# A nanobody against elongation factor P hydroxylase

The target was elongation factor P hydroxylase from Gammaproteobacteria.

Target sequence: MLSNQDPEYQACEKLIKLFEDVFYSRYQTRLVRGGEEPLYLPASKTGKDHQIIFARGFFNSALHELAHWCVAGQERRQLEDFGYWYVPDGRSAAQQRSFEKVEVRPQAYEQCFTLASGRPFNISADNLSGQPGDTRSFEEAVHQLTWKLLFAGQLQGRARELFDALCQAWDNPFEDWQQSARQNLEQRLAELAAAESKAC

Starting nanobody, numbered sequentially along the chain: QVQLVESGGGLVQPGGRLRLSCAASGFTGGNYAMQWYRQSPGTERELVAAITMAEDDTDYGDSVKGRFTISRDNAKTTVYLEMNSLKPEDTATYYCSALIRRRQYWGRGTQVTVSS

Co-folded model of the target and the binder:
């Protein structure tokens, strides 16, 4: 746990407050500090409100959970969500591919939120079960979707509201960084495409 | 409450066709994967097909690629497995499954028997 003098602790407190200000009245949902593992508890379990519980008090962990919340539909938000997928001996390669495909949109949202809050984004896809290039394919998909979200007008709904709120709260207007982010994404996508061509 | 209800299993001759359906409730909407698994007696369950519900991105096990097709209805409440060119080795209990971020949910299964 970080001390409350740490800038990371303060950033998380700011994010918790921001999330409540933007979403609580419509969604009855709070962002909450948790222990070692993330958890989503619906109001039926807490008896009061929905809780998005992020691990270890880290800012990026909180953004990761908020990205998943932005993807989750209304019915799914009525369900408890634990921190791991239970496959006793790990996922098969096919199960891992299936997992990665559902992670693209949440990680693209997380990338948008991370950039909006003035932080560098890192893909957190340790795909140890796949072939050489599997993590590159996942990374490419995340960056392609991020590009569409930011530059092709596809960021909508709760994710758009959070993105805009983050830009404002961190005094990081999109017009100030959009050109460099676009260049960086396009350059990274070109690098991934070239590497995949050579591996074939 | 999450519920997955399979239907469409039965007895079919080799070379025949079947269409399995899985009606899903309690978690529709948002980004998740629907999957078909199968299990023959004495074996572990194997993933047969998967589809992402937001992007319609599909994947298949090697033993069924080219013969089976996973799809879903426009309302995204039902997922199908179109099974063509069926072989005796496709005989198994077929399970519908939903992968929602960190949890995997299962239906009760439907039997498919491919026999002369």
């Amino acid at each position: 746990m970080l001390s409350n003098q740490d800038p990371e602790y303060q950033a998380c407190e700011k994010l918790i407050k921001l999330f409540e200000d933007v979403f609580y009245s419509r969604y009855q949902t709070r962002l909450v500090r948790g222990g070692e593992e993330p958890l989503y508890l619906p109001a039926s379990k807490t008896g009061k409100d929905h809780q998005i519980i992020f691990a270890r008090g880290f800012f990026n962990s909180a953004l990761h959970e908020l990205a998943h919340w932005c993807v989750a539909g209304q019915e799914r938000r009525q369900l408890e969500d634990f921190g791991y997928w239970y496959v006793p001996d790990g996922r098969s390669a096919a199960q891992q591919r299936s997992f990665e495909k559902v992670e693209v949109r949440p990680q693209a949202y997380e990338q948008c939120f991370t950039l909006a809050s003035g932080r560098p984004f890192n893909i957190s896809a340790d795909n140890l079960s796949g072939q050489p290039g599997d993590t590159r394919s996942f990374e490419e998909a995340v960056h392609q979707l991020t590009w569409k979200l930011l530059f092709a007008g596809q960021l909508q709904g709760r994710a758009r509201e959070l993105f805009d709120a983050l830009c404002q709260a961190w005094d990081n207007p999109f017009e100030d960084w959009q050109q460099s982010a676009r260049q960086n994404l396009e350059q990274r996508l070109a690098e991934l495409a070239a590497a995949e061509s050579k591996a074939c | 409450q999450v519920q997955l209800v399979e239907s469409g299993g039965g007895l079919v001759q080799p070379g025949g066709r079947l269409r399995l359906s899985c009606a899903a409730s309690g978690f529709t909407g948002g980004n998740y994967a629907m999957q078909w698994y199968r299990q023959s007696p004495g074996t572990e369950r194997e993933l047969v097909a998967a589809i992402t519900m937001a992007e319609d991105d599909t994947d298949y096990g090697d033993s069924v690629k080219g013969r089976f097709t996973i799809s879903r209805d426009n309302a995204k409440t039902t997922v199908y497995l179109e099974m063509n060119s069926l072989k005796p080795e496709d005989t198994a209990t077929y399970y519908c499954s939903a992968l929602i971020r960190r949890r995997q949910y299962w239906g009760r299964g439907t039997q498919v028997t491919v026999s002369s």

All structures and binding effects here were predicted by computation, and none was measured experimentally.

## The CDR3 loop

The first step, R101S in CDR3, was predicted to boost binding and became the baseline. The starting nanobody could not be placed reliably on the target, whereas the variant docked with its Ser101 against target Asp81. Removing a long, charged side chain may have let the loop settle, though there were no starting contacts to compare.

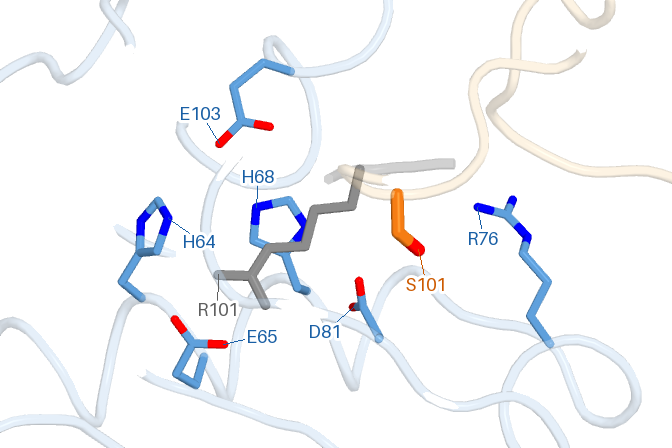
R101S near target His68, Asp81 and Glu103, with the old side chain gray, the new one orange and target residues blue. Only one of the repeated predictions is pictured each time, with dashes for its possible hydrogen bonds; a bond that most other predictions lack is treated as absent in the text.

With I100D, predicted affinity increased again, and the edit was kept. Binder Ile100 had only rested against target Arg76, but aspartate formed a salt bridge with it, probably a better use of that positive charge. Binder Ser101 also gained hydrogen bonds to target His68 and Glu103, while CDR1 lost backbone hydrogen bonds to target Glu75 and Arg76.

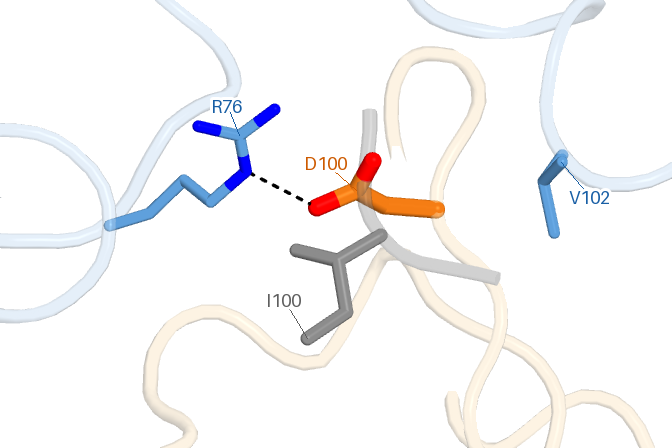
I100D beside target Arg76 and Val102.

R102Y was strongly disfavored by the calculation. Binder Arg102 had formed salt bridges with target Glu65 and Asp81. Tyrosine kept the packing and a hydrogen bond to target His68, but its neutral ring could not replace the charge. A new bridge from binder Arg103 to target Asp81 apparently did not compensate.

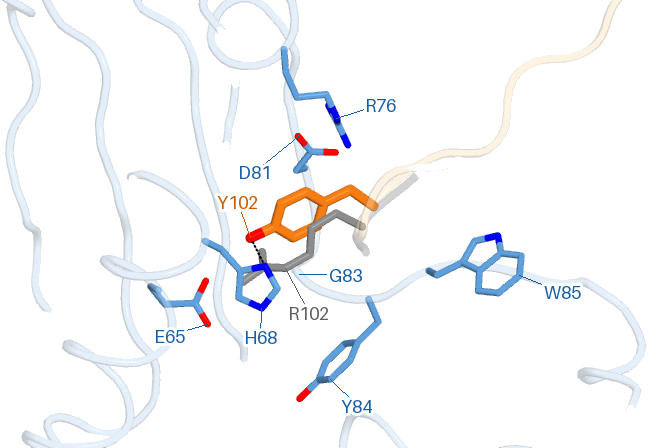
R102Y among target Glu65, His68, Arg76 and Asp81.

## CDR1 alongside CDR3

N31D, in CDR1, was predicted to diminish binding and was dropped. Binder Asn31 had touched target Val71 and Arg105 and hydrogen-bonded to the backbone of Val102. Aspartate gained a salt bridge with Arg105 but gave up the other contacts, suggesting that the amide, which can donate a hydrogen bond, was worth more in this baseline.

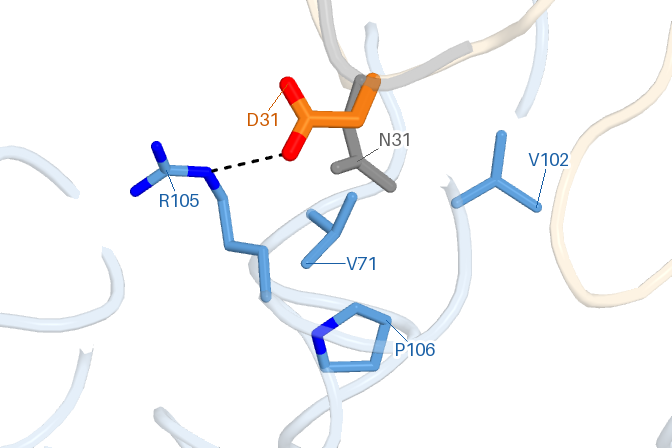
N31D with target Val71, Val102 and Arg105.

The next step combined N31D, A33L, D100M and S101W, and predicted affinity decreased sharply. No dependable binding arrangement emerged. The edits removed both the binder's charge partner for target Arg76 and the serine bonded to target His68 and Glu103, but the loss could not be assigned to any one of them.

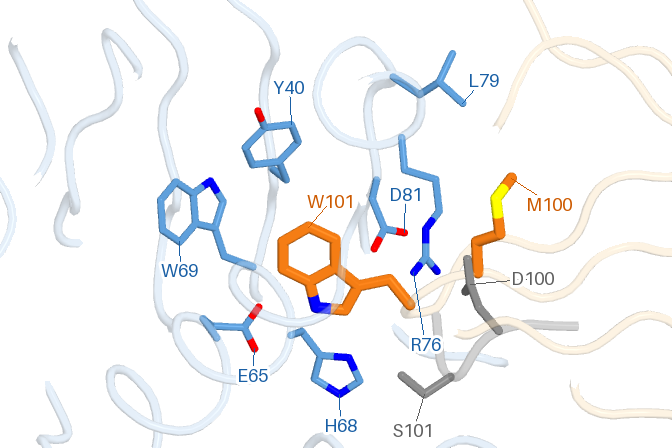
S101W and D100M near target His68, Arg76 and Asp81.

The calculation strongly disfavored R102L. Leucine lay against target His68, Arg76, Asp81 and Tyr84, yet could not make arginine's salt bridges to Glu65 and Asp81. Binder Ser101 also lost its hydrogen bond to target Glu103. As with tyrosine, filling this acidic site seemed insufficient without a positive charge.

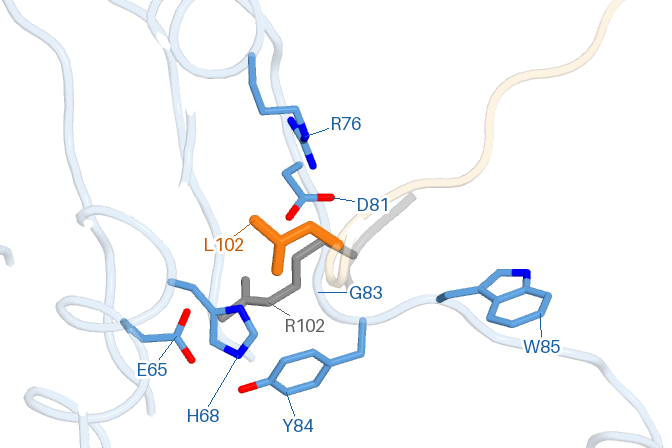
R102L among target Glu65, His68, Asp81 and Tyr84.

## CDR2 and its neighbors along the target's Lys101 helix

Together, A33L, M53Q, A54D and S101I were favored by the calculation and formed the new baseline. Binder Ala33 had only grazed target Val102, while the longer leucine reached Ser98 and Lys101. Binder Asp54 added a salt bridge to target Arg105, and position 53 remained without a lasting contact. Binder Ile101 exchanged serine's hydrogen bonds for packing against target His68, Trp85 and Val102. The individual contributions were not separated.

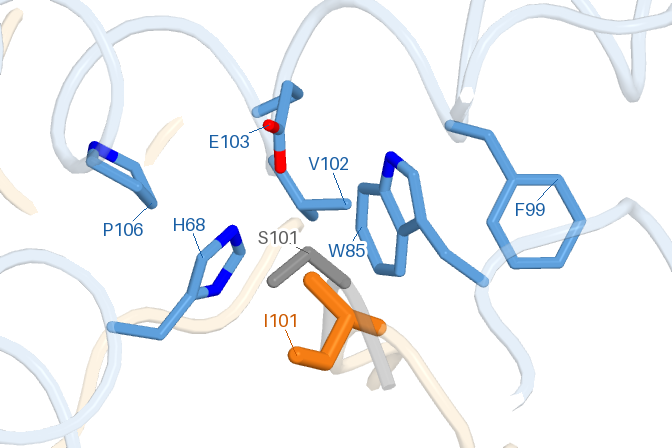
S101I with target His68, Trp85, Val102 and Glu103.

Predicted affinity decreased with D57P, so the baseline stood. Binder Asp57 had paired with target Lys101, whereas proline made no persistent contact. Other contacts went too, including the salt bridge from binder Glu55 to target Arg105. Besides removing a charge, proline may have shifted CDR2 by constraining its backbone.

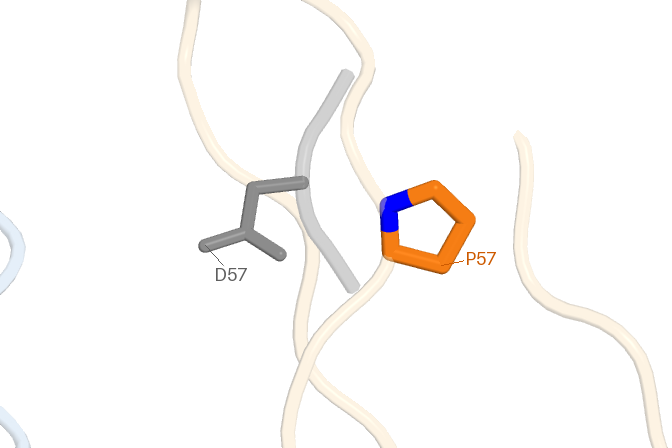
D57P, with the old binder superimposed on the new pose and no target residue near enough to draw.

G29F, N31D, E55G and I101S were jointly predicted to boost binding, and all were carried forward. The binder's restored Ser101 hydrogen-bonded to target His68 and sat against Val102 and Glu103. Binder Phe27 and Leu33 gained contacts with target Glu75 and Val102, respectively, and framework Tyr37 bonded to target Gln95.

Binder positions 29, 31 and 55 now had no stable contacts, and the salt bridges from positions 54 and 55 to target Arg105 were gone. The contacts did not clearly explain the net gain. N31D had been disfavored alone, so its presence in this group did not show that it helped.

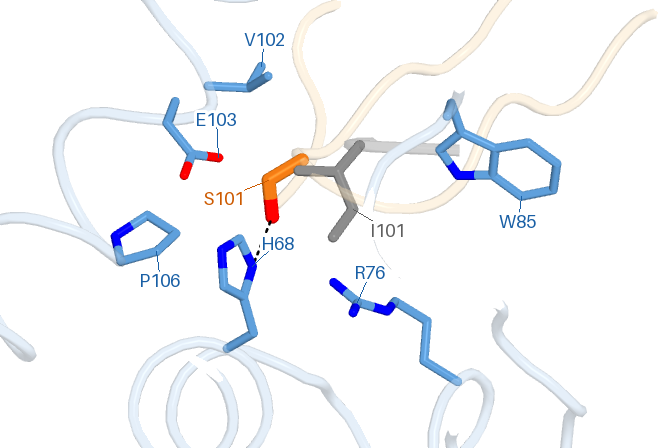
I101S with target His68, Val102 and Glu103.

## CDR3 and CDR1 around target His68, Glu75 and Arg76

A step combining Q35N, L99Y, D100F and R103Q was predicted to diminish binding greatly. The variant had no trustworthy placement. In the baseline, binder Gln35 and Leu99 had engaged target Ser98, binder Asp100 had paired with target Arg76, and binder Arg103 had bonded to the backbone of target Glu80. With all of these changed at once, the cause stayed unresolved.

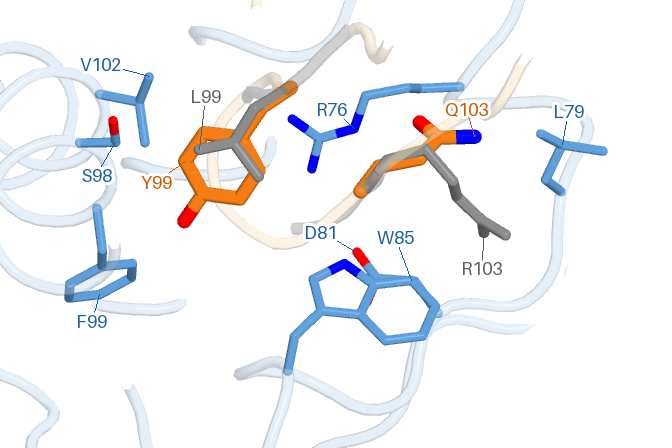
R103Q and L99Y overlaid on the earlier design's pose, near target Arg76, Leu79, Ser98 and Val102.

S101W alone was disfavored by the calculation. Tryptophan lay against target His68, Val71 and Ala72 instead of Val102 and Glu103. Serine's hydrogen bond to His68 disappeared, as did the one from binder Arg102. Since isoleucine had been accommodated earlier, the ring's bulk was a plausible cause.

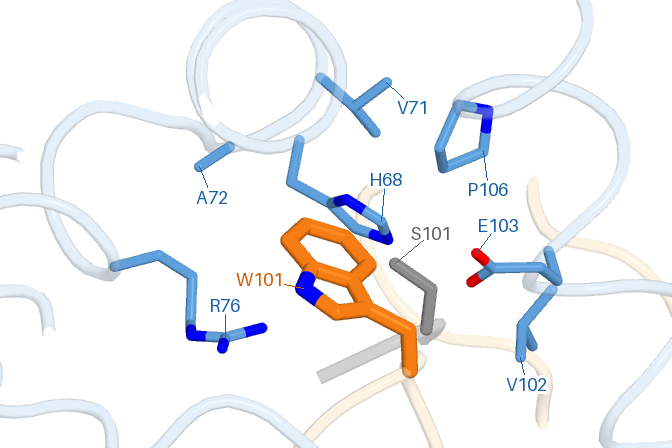
S101W beside target His68, Val71 and Ala72.

D100N brought a large decrease in predicted affinity. Asparagine, nearly the same size as aspartate, still touched target Arg76 but formed no salt bridge. A new backbone hydrogen bond between binder Thr28 and target Glu75 did not make up the difference. This close comparison pointed to the negative charge as the main asset of binder Asp100.

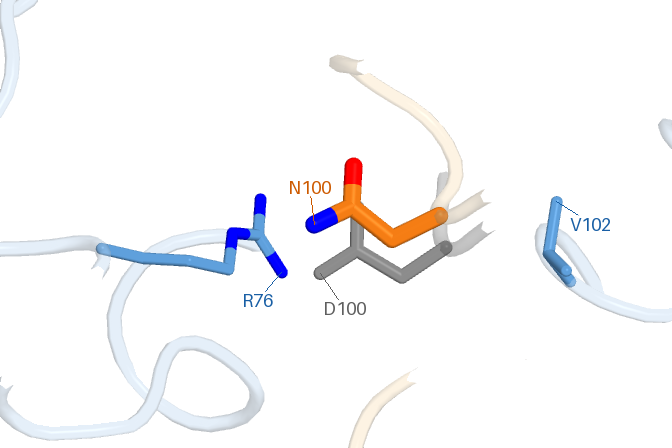
D100N beside target Arg76 and Val102.

The calculation heavily disfavored the combination of G26Y, F27V, L33V and D57E. Target Glu75 lost both its packing with binder Phe27 and its hydrogen bond from binder Tyr32. The binder's shorter Val33 kept contact with target Val102 but no longer reached Ser98 or Lys101. Binder Glu57 preserved the bridge to target Lys101, so the CDR1 changes were the likelier cause, though none was tested alone.

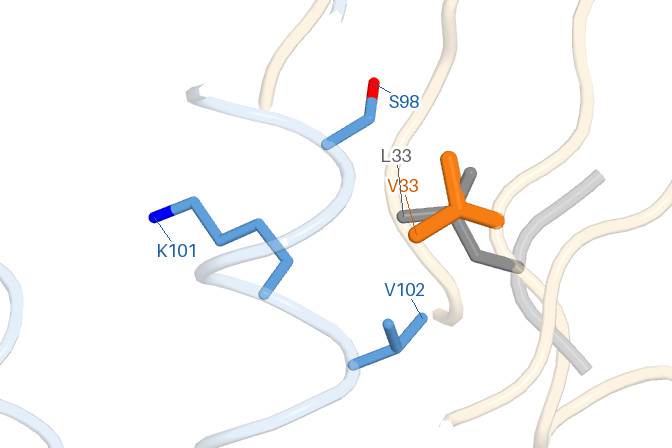
L33V facing target Ser98, Lys101 and Val102.

With F27Y, Y32R, D100L and S101M, predicted affinity decreased steeply. The complex could not be modelled with confidence, leaving only the old contacts as clues. The edits had altered both aromatic partners of target Glu75, removed the charge facing target Arg76 and replaced the hydroxyl bonded to target His68.

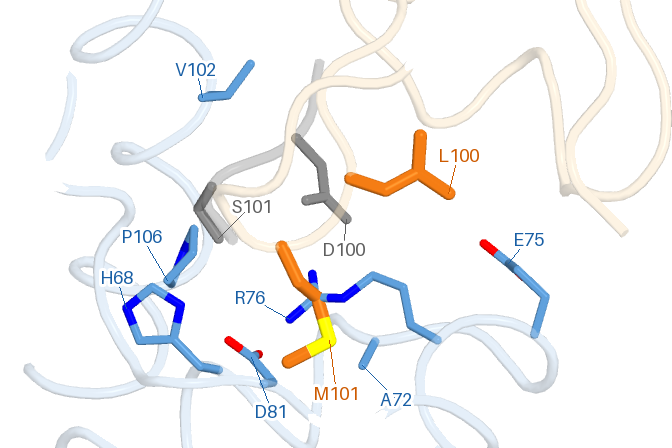
S101M and D100L overlaid on the earlier design's pose, near target His68, Glu75 and Arg76.

Q53E, D100E, S101W and Q104N together were predicted to diminish binding severely, and the binding geometry was again uncertain. Binder Gln53 and Gln104 had only brushed the target. Glutamate kept the charge at position 100 with a longer reach, but it came with the already disfavored tryptophan, so its own effect remained unknown.

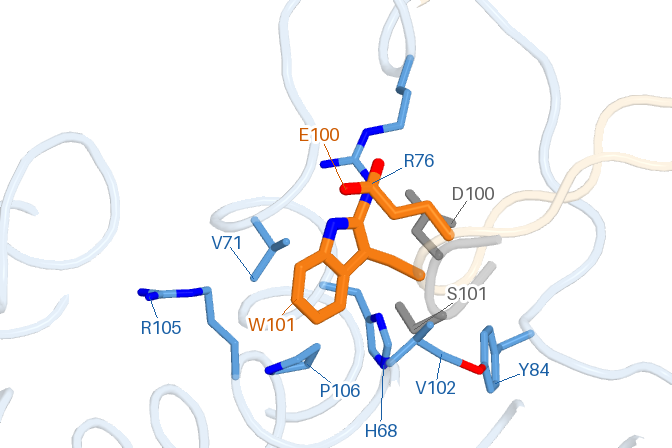
S101W and D100E near target His68, Arg76 and Val102.

R102I was strongly disfavored by the calculation. Isoleucine stayed against target Arg76, Asp81 and Gly83, and binder Ser101 gained a backbone hydrogen bond with target Trp85. However, arginine's salt bridges and its hydrogen bonds to target His68 and Gly83 were lost. Tyrosine, leucine and isoleucine thus all suggested a need for arginine's charge.

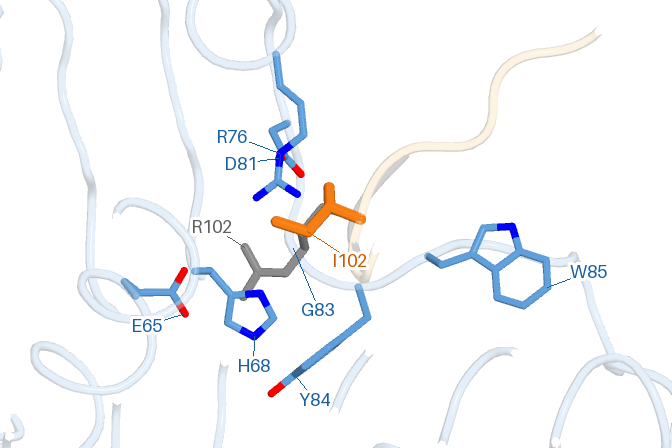
R102I among target Glu65, His68, Asp81 and Gly83.

## The whole interface

The best design was the baseline reached with G29F, N31D, E55G and I101S. Relative to the start, it carried G29F, N31D, A33L, M53Q, A54D, E55G, I100D and R101S. The calculation favored it by a wide margin over the starting nanobody, and its interface was predicted with confidence.

Final sequence: QVQLVESGGGLVQPGGRLRLSCAASGFTFGDYLMQWYRQSPGTERELVAAITQDGDDTDYGDSVKGRFTISRDNAKTTVYLEMNSLKPEDTATYYCSALDSRRQYWGRGTQVTVSS

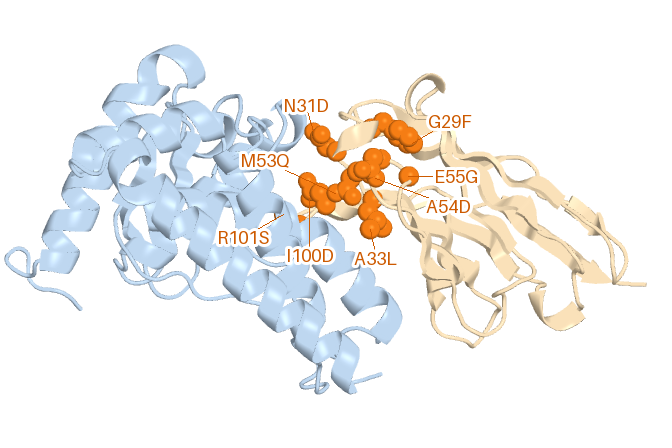
The final complex, with the target pale blue, the binder pale orange and side chains that differ from the start as orange spheres.

Above all, the predictions favored complementary charges in CDR3: aspartate at binder position 100 for target Arg76, and arginine at 102 for target Glu65 and Asp81. Between them, a small serine suited target His68, although isoleucine also appeared in a favored combination. Binder Leu99 and Arg103 supplied flanking contacts.

Outside CDR3, the favored design placed aromatic Phe27 and Tyr32 at target Glu75, and Leu33 and Gln35 along the target helix bearing Ser98. Its acidic Asp57 and Asp59 met target Lys101 and Arg97, while framework Tyr37 and Leu47 engaged target Gln95. Of these supporting positions, only 57 was edited alone.

The predictions argued against uncharged side chains at binder positions 100 and 102, tryptophan or arginine at 101, proline at 57 and, less certainly, shorter side chains at 27 and 33. An added salt bridge was no guarantee of improvement, and the best design made none with target Arg105.